Student: What is the target, and where does the nanobody sit?

Tutor: It is the S1 domain-containing region of vertebrate RRP44, an exonuclease of the RNA exosome. The site is mostly strands, with hydrophobic side chains bordered by charged ones. All structures and outcomes here are computed, not measured.

Student: Here is the target: MAQYAQRSSVAFHMQLFFKSKGVVSEEGFVLFVRKNAVVVLIPKYGLEGTVFFDSKDLKLNVTFDEEGPTLCVEGIGLNMFDRVCVRVSLDSSNLQHQRIRMHLVRPEV

And the starting nanobody: QVQLQESGGGLVQAGGSLRLSCAASGFTFSSYIMGWYRQAPGKEREFVAAINLRGRTLYADSVKGRFTISRDNAKNTVYLQMNSLKPEDTAVYYCAARDGKDDELRSYWGQGTQVTVSS

Predicted structure:
Amino acid sequence: MAQYAQRSSVAFHMQLFFKSKGVVSEEGFVLFVRKNAVVVLIPKYGLEGTVFFDSKDLKLNVTFDEEGPTLCVEGIGLNMFDRVCVRVSLDSSNLQHQRIRMHLVRPEV
Amino acid sequence: QVQLQESGGGLVQAGGSLRLSCAASGFTFSSYIMGWYRQAPGKEREFVAAINLRGRTLYADSVKGRFTISRDNAKNTVYLQMNSLKPEDTAVYYCAARDGKDDELRSYWGQGTQVTVSS
């Protein structure tokens, strides 16, 4: 059987769950560290998403160290497999491509 | 072309052990996070274990202390040692590879290998 790249996707029942719950906070772990983002796994739901730190409205101090890799946000280092807490919500602005949004809650930046 | 091939599944009695292997090709193995997921009939795919490029590991609570993930970068292979198996561990186990450089969160998946734990 052929292997294909798959984007992180949200099962339909998880979309309904988050739509009904609104915004929830969940424990997760950093899977990847990128220049302006971390990818977080929430094991409770088998859910993965990206937390972005490149908002021009927030003007966060973000530096990336390839040697870790480590992303430092406001002086706080984020490393692969670090435990985090994220706020999760469903972005329904495009009904054909509903997406999970995640924001870091702990550590606070 | 990314390829992931799992092996080592089978039928085992409760309390037994199995070791899964996943041979990888088509990417720079040492720079990827490797992981194992599983899916039982009628359930969603769930996370089992992951190992990053520095060798740090992460486990689902349901398998901590019983399963061990490891990698051999020279052989482009990731392993899952499964001890103290329970009927609840019965599932198809999938190897996954994740490239942290891809903004699209690209994941590559194997075909899966069946693990069946009889009581």

Numbering is sequential along each chain, without an antibody scheme. What does L58F, in the binder's CDR2, do?

Tutor: It scores far below the starting design, which remains the baseline, our best so far. L58 rests against target F29 and F81. With phenylalanine there is no reliable pose, so crowding by the ring is only a guess.

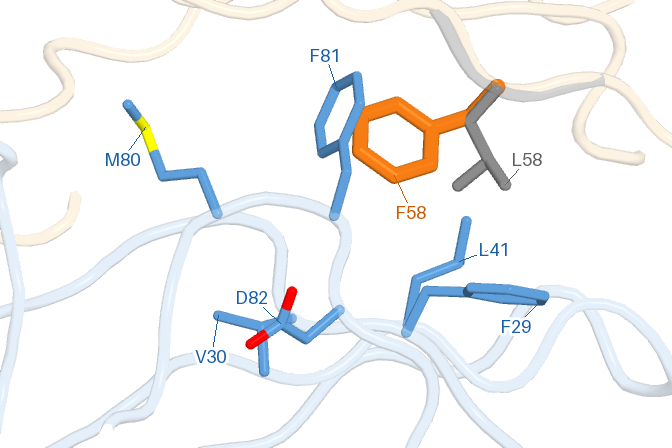
L58F overlaid on the earlier pose near target F29 and F81, with the old side chain gray, the new orange and target residues blue. Only one of the repeated predictions is pictured each time, with dashes for its possible hydrogen bonds; a bond that most other predictions lack is treated as absent in the text.

Student: And L58F together with Y108L in CDR3?

Tutor: This candidate is also a far poorer predicted binder. It additionally replaces a tyrosine that lies against target A5, but the pose is again too uncertain to show what either new residue does.

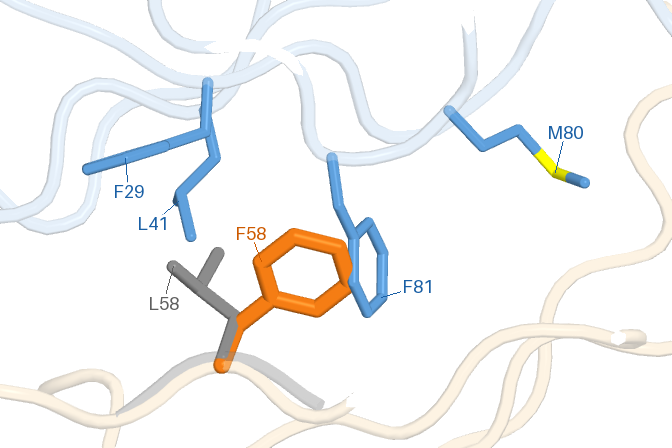
L58F from the double mutation, overlaid on the earlier pose near target F29 and F81.

Student: What about L58I?

Tutor: It scores above the baseline and is carried forward. Isoleucine keeps the contacts with target F29 and F81, while binder framework residue F47 gains one with target P43. Branching nearer the backbone may fit this aromatic patch better.

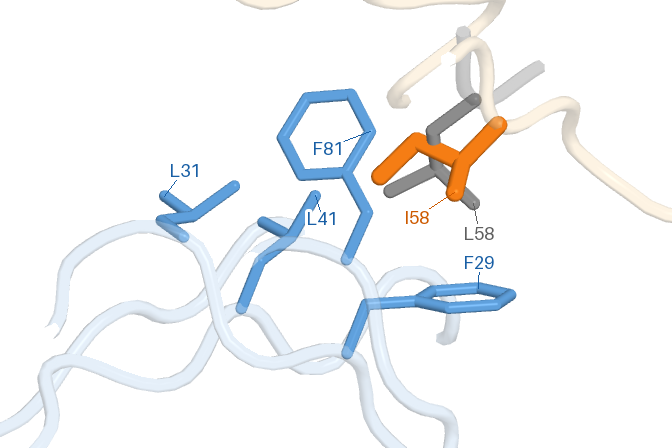
L58I with target F29, L31, L41 and F81.

Student: How about R56L in CDR2 with R98M in CDR3?

Tutor: The pair is superior by the score and joins the baseline. L56 only grazes target M80 and F81, giving up arginine's packing, its hydrogen bond to the M80 backbone and its salt bridge to D82. M98 still meets target F32 but loses the salt bridge to E48, and binder L105 trades target V39 for E48. Perhaps an uncharged residue suits the surface around F32, though neither mutation is isolated.

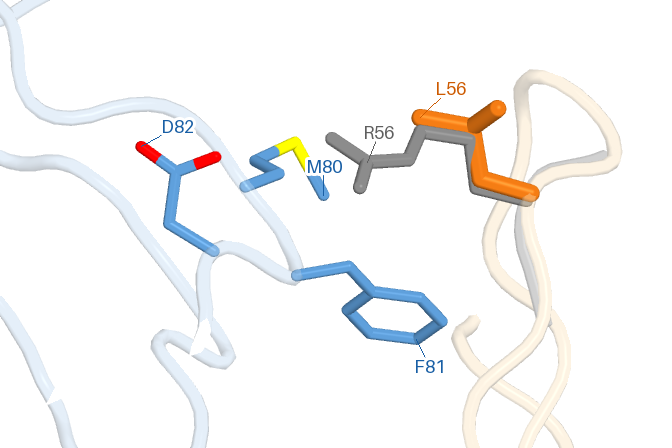
R56L with target M80, F81 and D82.

Student: What does I33V do in CDR1?

Tutor: It scores level with the baseline and is not kept. The shorter valine loses target L31 but retains F32 and F81. Gains and losses elsewhere may cancel out.

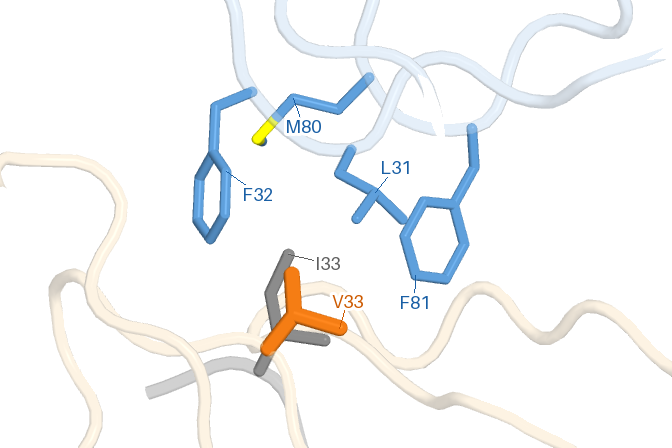
I33V with target L31, F32, M80 and F81.

Student: And T57L in CDR2 with Y108T?

Tutor: That candidate is far inferior by the score. Before and after, position 57 only brushes target F81, and 108 only brushes target Q3. The pose shifts, but these marginal contacts do not explain why.

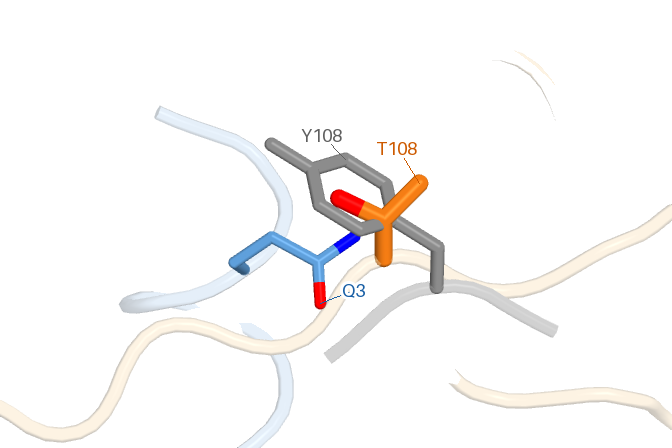
Y108T with target Q3.

Student: What about R54K in CDR2 with D99R in CDR3?

Tutor: They make a poorer predicted binder. R54 hydrogen-bonds to the target backbone at loop residues E67 and G68, whereas lysine reaches only G68. Position 99 hardly meets target F32 either way. Arginine's broad tip may span the loop better, although the charge reversal at 99 could also matter.

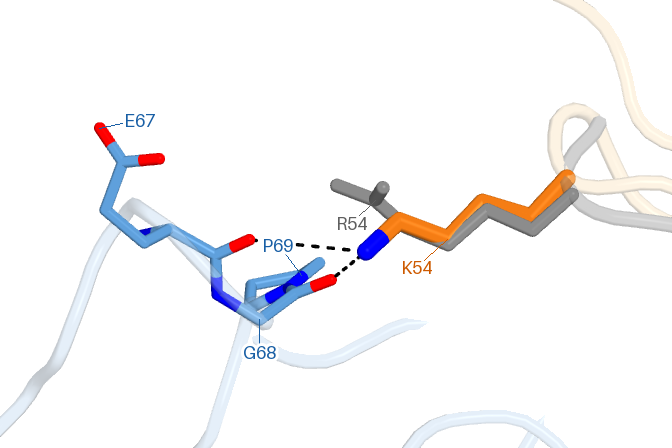
R54K with target E67, G68 and P69.

Student: How do M98Y and G100D, both in CDR3, fare?

Tutor: Together they score above the baseline, and both are kept. Y98 preserves the contact with target F32 and adds packing and a hydrogen bond with E48. Glycine offered a backbone hydrogen bond to target R34; D100 instead forms a salt bridge with it and leans on F32. Some hydrogen bonds disappear elsewhere, but the pair seems to complement an aromatic ring flanked by opposite charges.

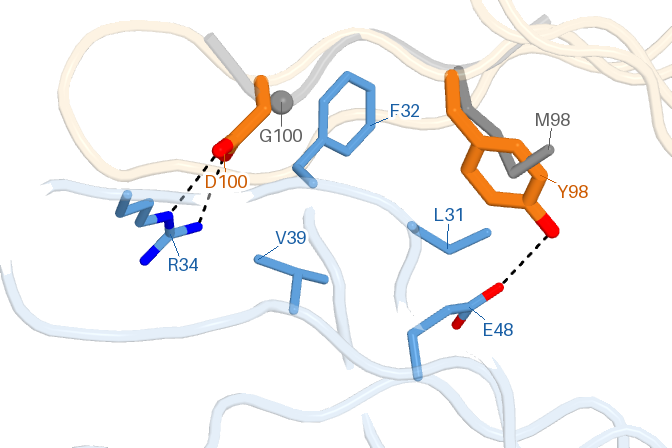
M98Y and G100D with target F32, R34 and E48.

Student: What happens with I33V, I58L and D100F?

Tutor: The candidate scores far below the baseline. V33 loses target L31, while L58 retains F29 and F81. F100 spreads over target F32, R34, V39 and T50, but has a backbone hydrogen bond to R34 in place of the salt bridge. Binder D103 lets go of R34 too. Losing the charge and undoing L58I are both plausible causes.

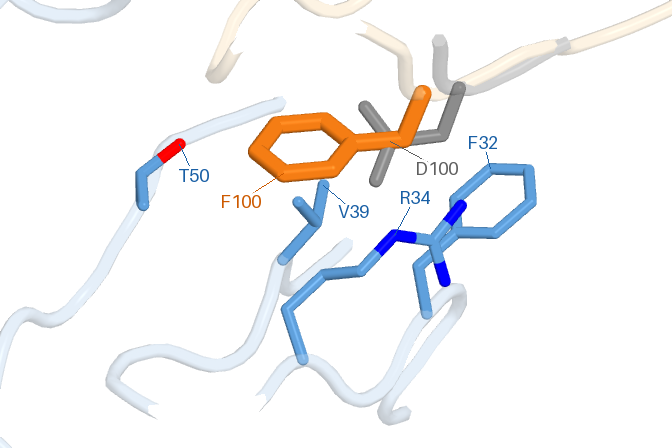
D100F with target F32, R34, V39 and T50.

Student: And Y98W with Y108H?

Tutor: By the score, it is inferior. Tryptophan retains tyrosine's contacts with target F32 and E48, including the hydrogen bond, and adds L31. Histidine loses the packing against target A5 and merely skims that stretch. Either that loss or tryptophan's bulk might be responsible.

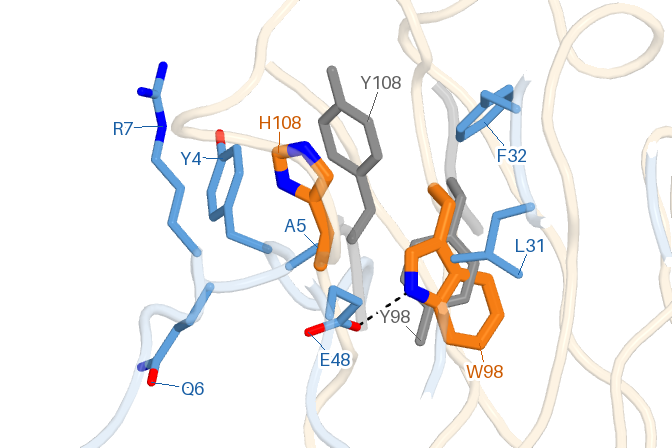
Y98W and Y108H with target A5, L31, F32 and E48.

Student: What about Y108M alone?

Tutor: It scores about the same, so the baseline stays. Methionine only grazes target A5 and Q6, suggesting that tyrosine's packing against A5 contributes little.

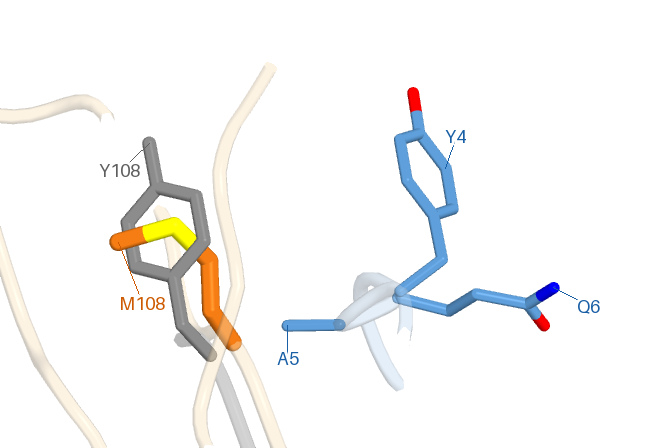
Y108M with target Y4, A5 and Q6.

Student: And D99M?

Tutor: It is a comparable predicted binder and is not adopted. Neither side chain makes much contact with target F32. Despite some repacking elsewhere, the charge at 99 appears dispensable.

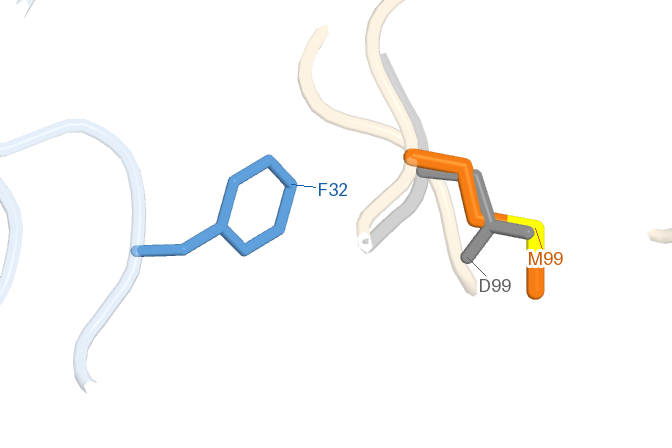
D99M with target F32.

Student: What does I58P do?

Tutor: It scores far below the baseline. Proline still meets target F29 and F81, so those contacts do not explain the drop. It lacks an amide hydrogen and restricts the backbone, which could disturb the binder's strand.

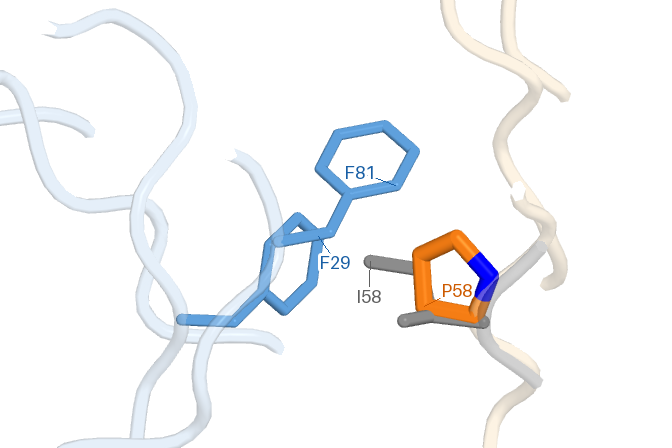
I58P with target F29 and F81.

Student: How about I33V, L56R and D99Y together?

Tutor: This is a better predicted binder and becomes the baseline. Where leucine scarcely reached the target, the restored R56 lies against F81, hydrogen-bonds to the M80 and F81 backbone and forms a salt bridge with D82. V33 here retains target L31, F32 and F81, while Y99 remains at the fringe of F32. Arginine is the likeliest contributor, but it is not isolated, and its earlier removal alongside R98M was part of an improvement.

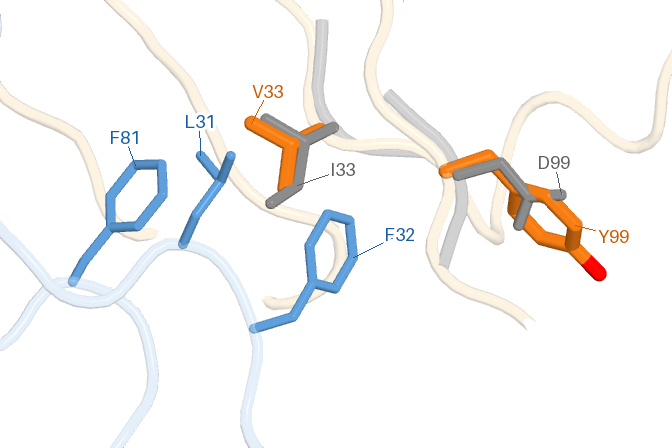
I33V and D99Y with target L31, F32 and F81.

Student: What about V33L and D100I with D103E in CDR3?

Tutor: They give a far poorer predicted binder. L33 meets the same target residues as valine. I100 touches target F32 and R34 without a salt bridge, though E103 gains one to R34. The pose shifts, and binder F47, L53 and R56 lose contacts with target F29, M80 and the F81 backbone, respectively. The larger side chains may displace the binder.

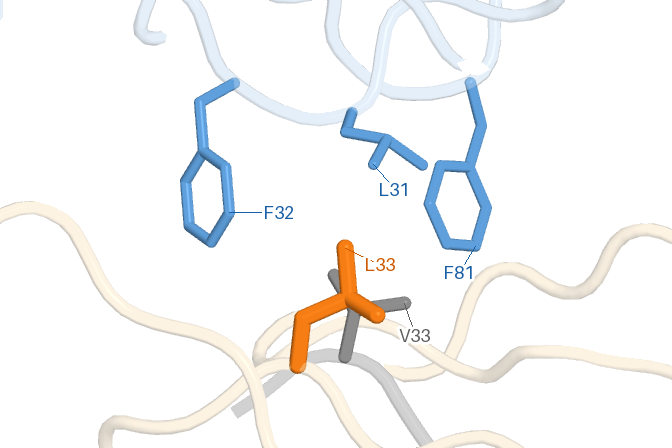
V33L with target L31, F32 and F81.

Student: And T57R with I58Y?

Tutor: That candidate scores below the baseline. In a shifted pose, R57 has no lasting target contact, where threonine brushed F81. Y58 keeps target F81 but exchanges F29 for M80. Like L58F, this suggests that a ring fits poorly at 58, though T57R may contribute.

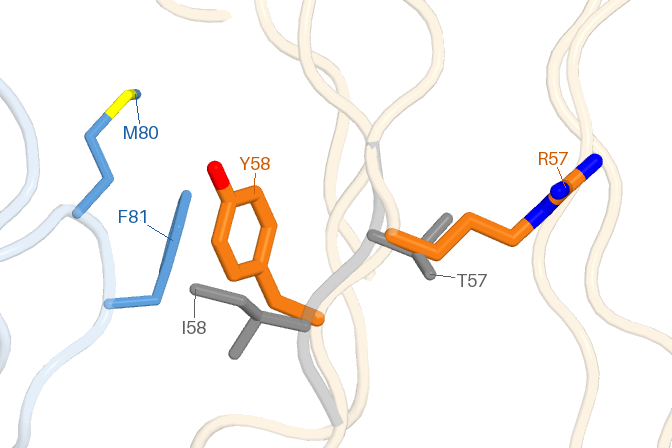
I58Y and T57R near target M80 and F81, with the old binder overlaid on the new pose.

Student: Which design is best overall?

Tutor: The one carrying I33V, L58I, R98Y, D99Y and G100D relative to the start, with R56 restored. It scores far above the starting design, and its interface is confidently predicted.

Its sequence is: QVQLQESGGGLVQAGGSLRLSCAASGFTFSSYVMGWYRQAPGKEREFVAAINLRGRTIYADSVKGRFTISRDNAKNTVYLQMNSLKPEDTAVYYCAAYYDKDDELRSYWGQGTQVTVSS

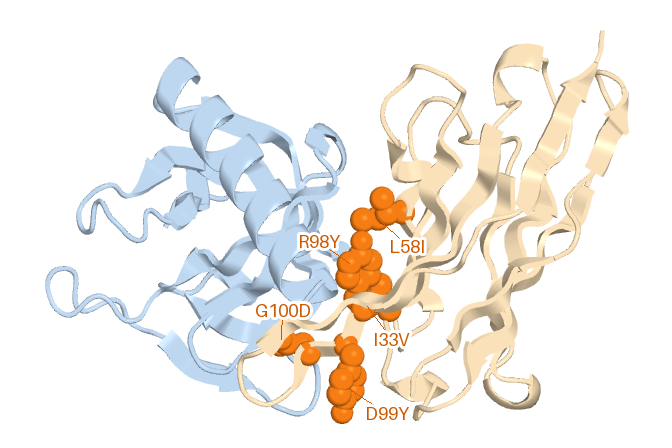
The final complex, with the target pale blue, the binder pale orange and side chains differing from the start as orange spheres.

Student: So what does this target want from a binder?

Tutor: The predictions favor a closely fitted hydrophobic center with polar partners around it. Valine or isoleucine at binder position 33 covers target L31, F32 and F81, while isoleucine at 58 covers F29 and F81. Binder F47, L53 and L105 extend that surface. Arginines at 54 and 56 engage the target's loop backbones, with R56 also pairing with D82. In CDR3, the favored combination is tyrosine at 98 against target F32 and E48, and aspartate at 100 facing R34.

Position 99 looks more tolerant, and 108 accepts methionine. The predictions argue against aromatics or proline at 58 and, less certainly because the mutations come in groups, against lysine at 54, tryptophan at 98 and hydrophobic replacements for D100.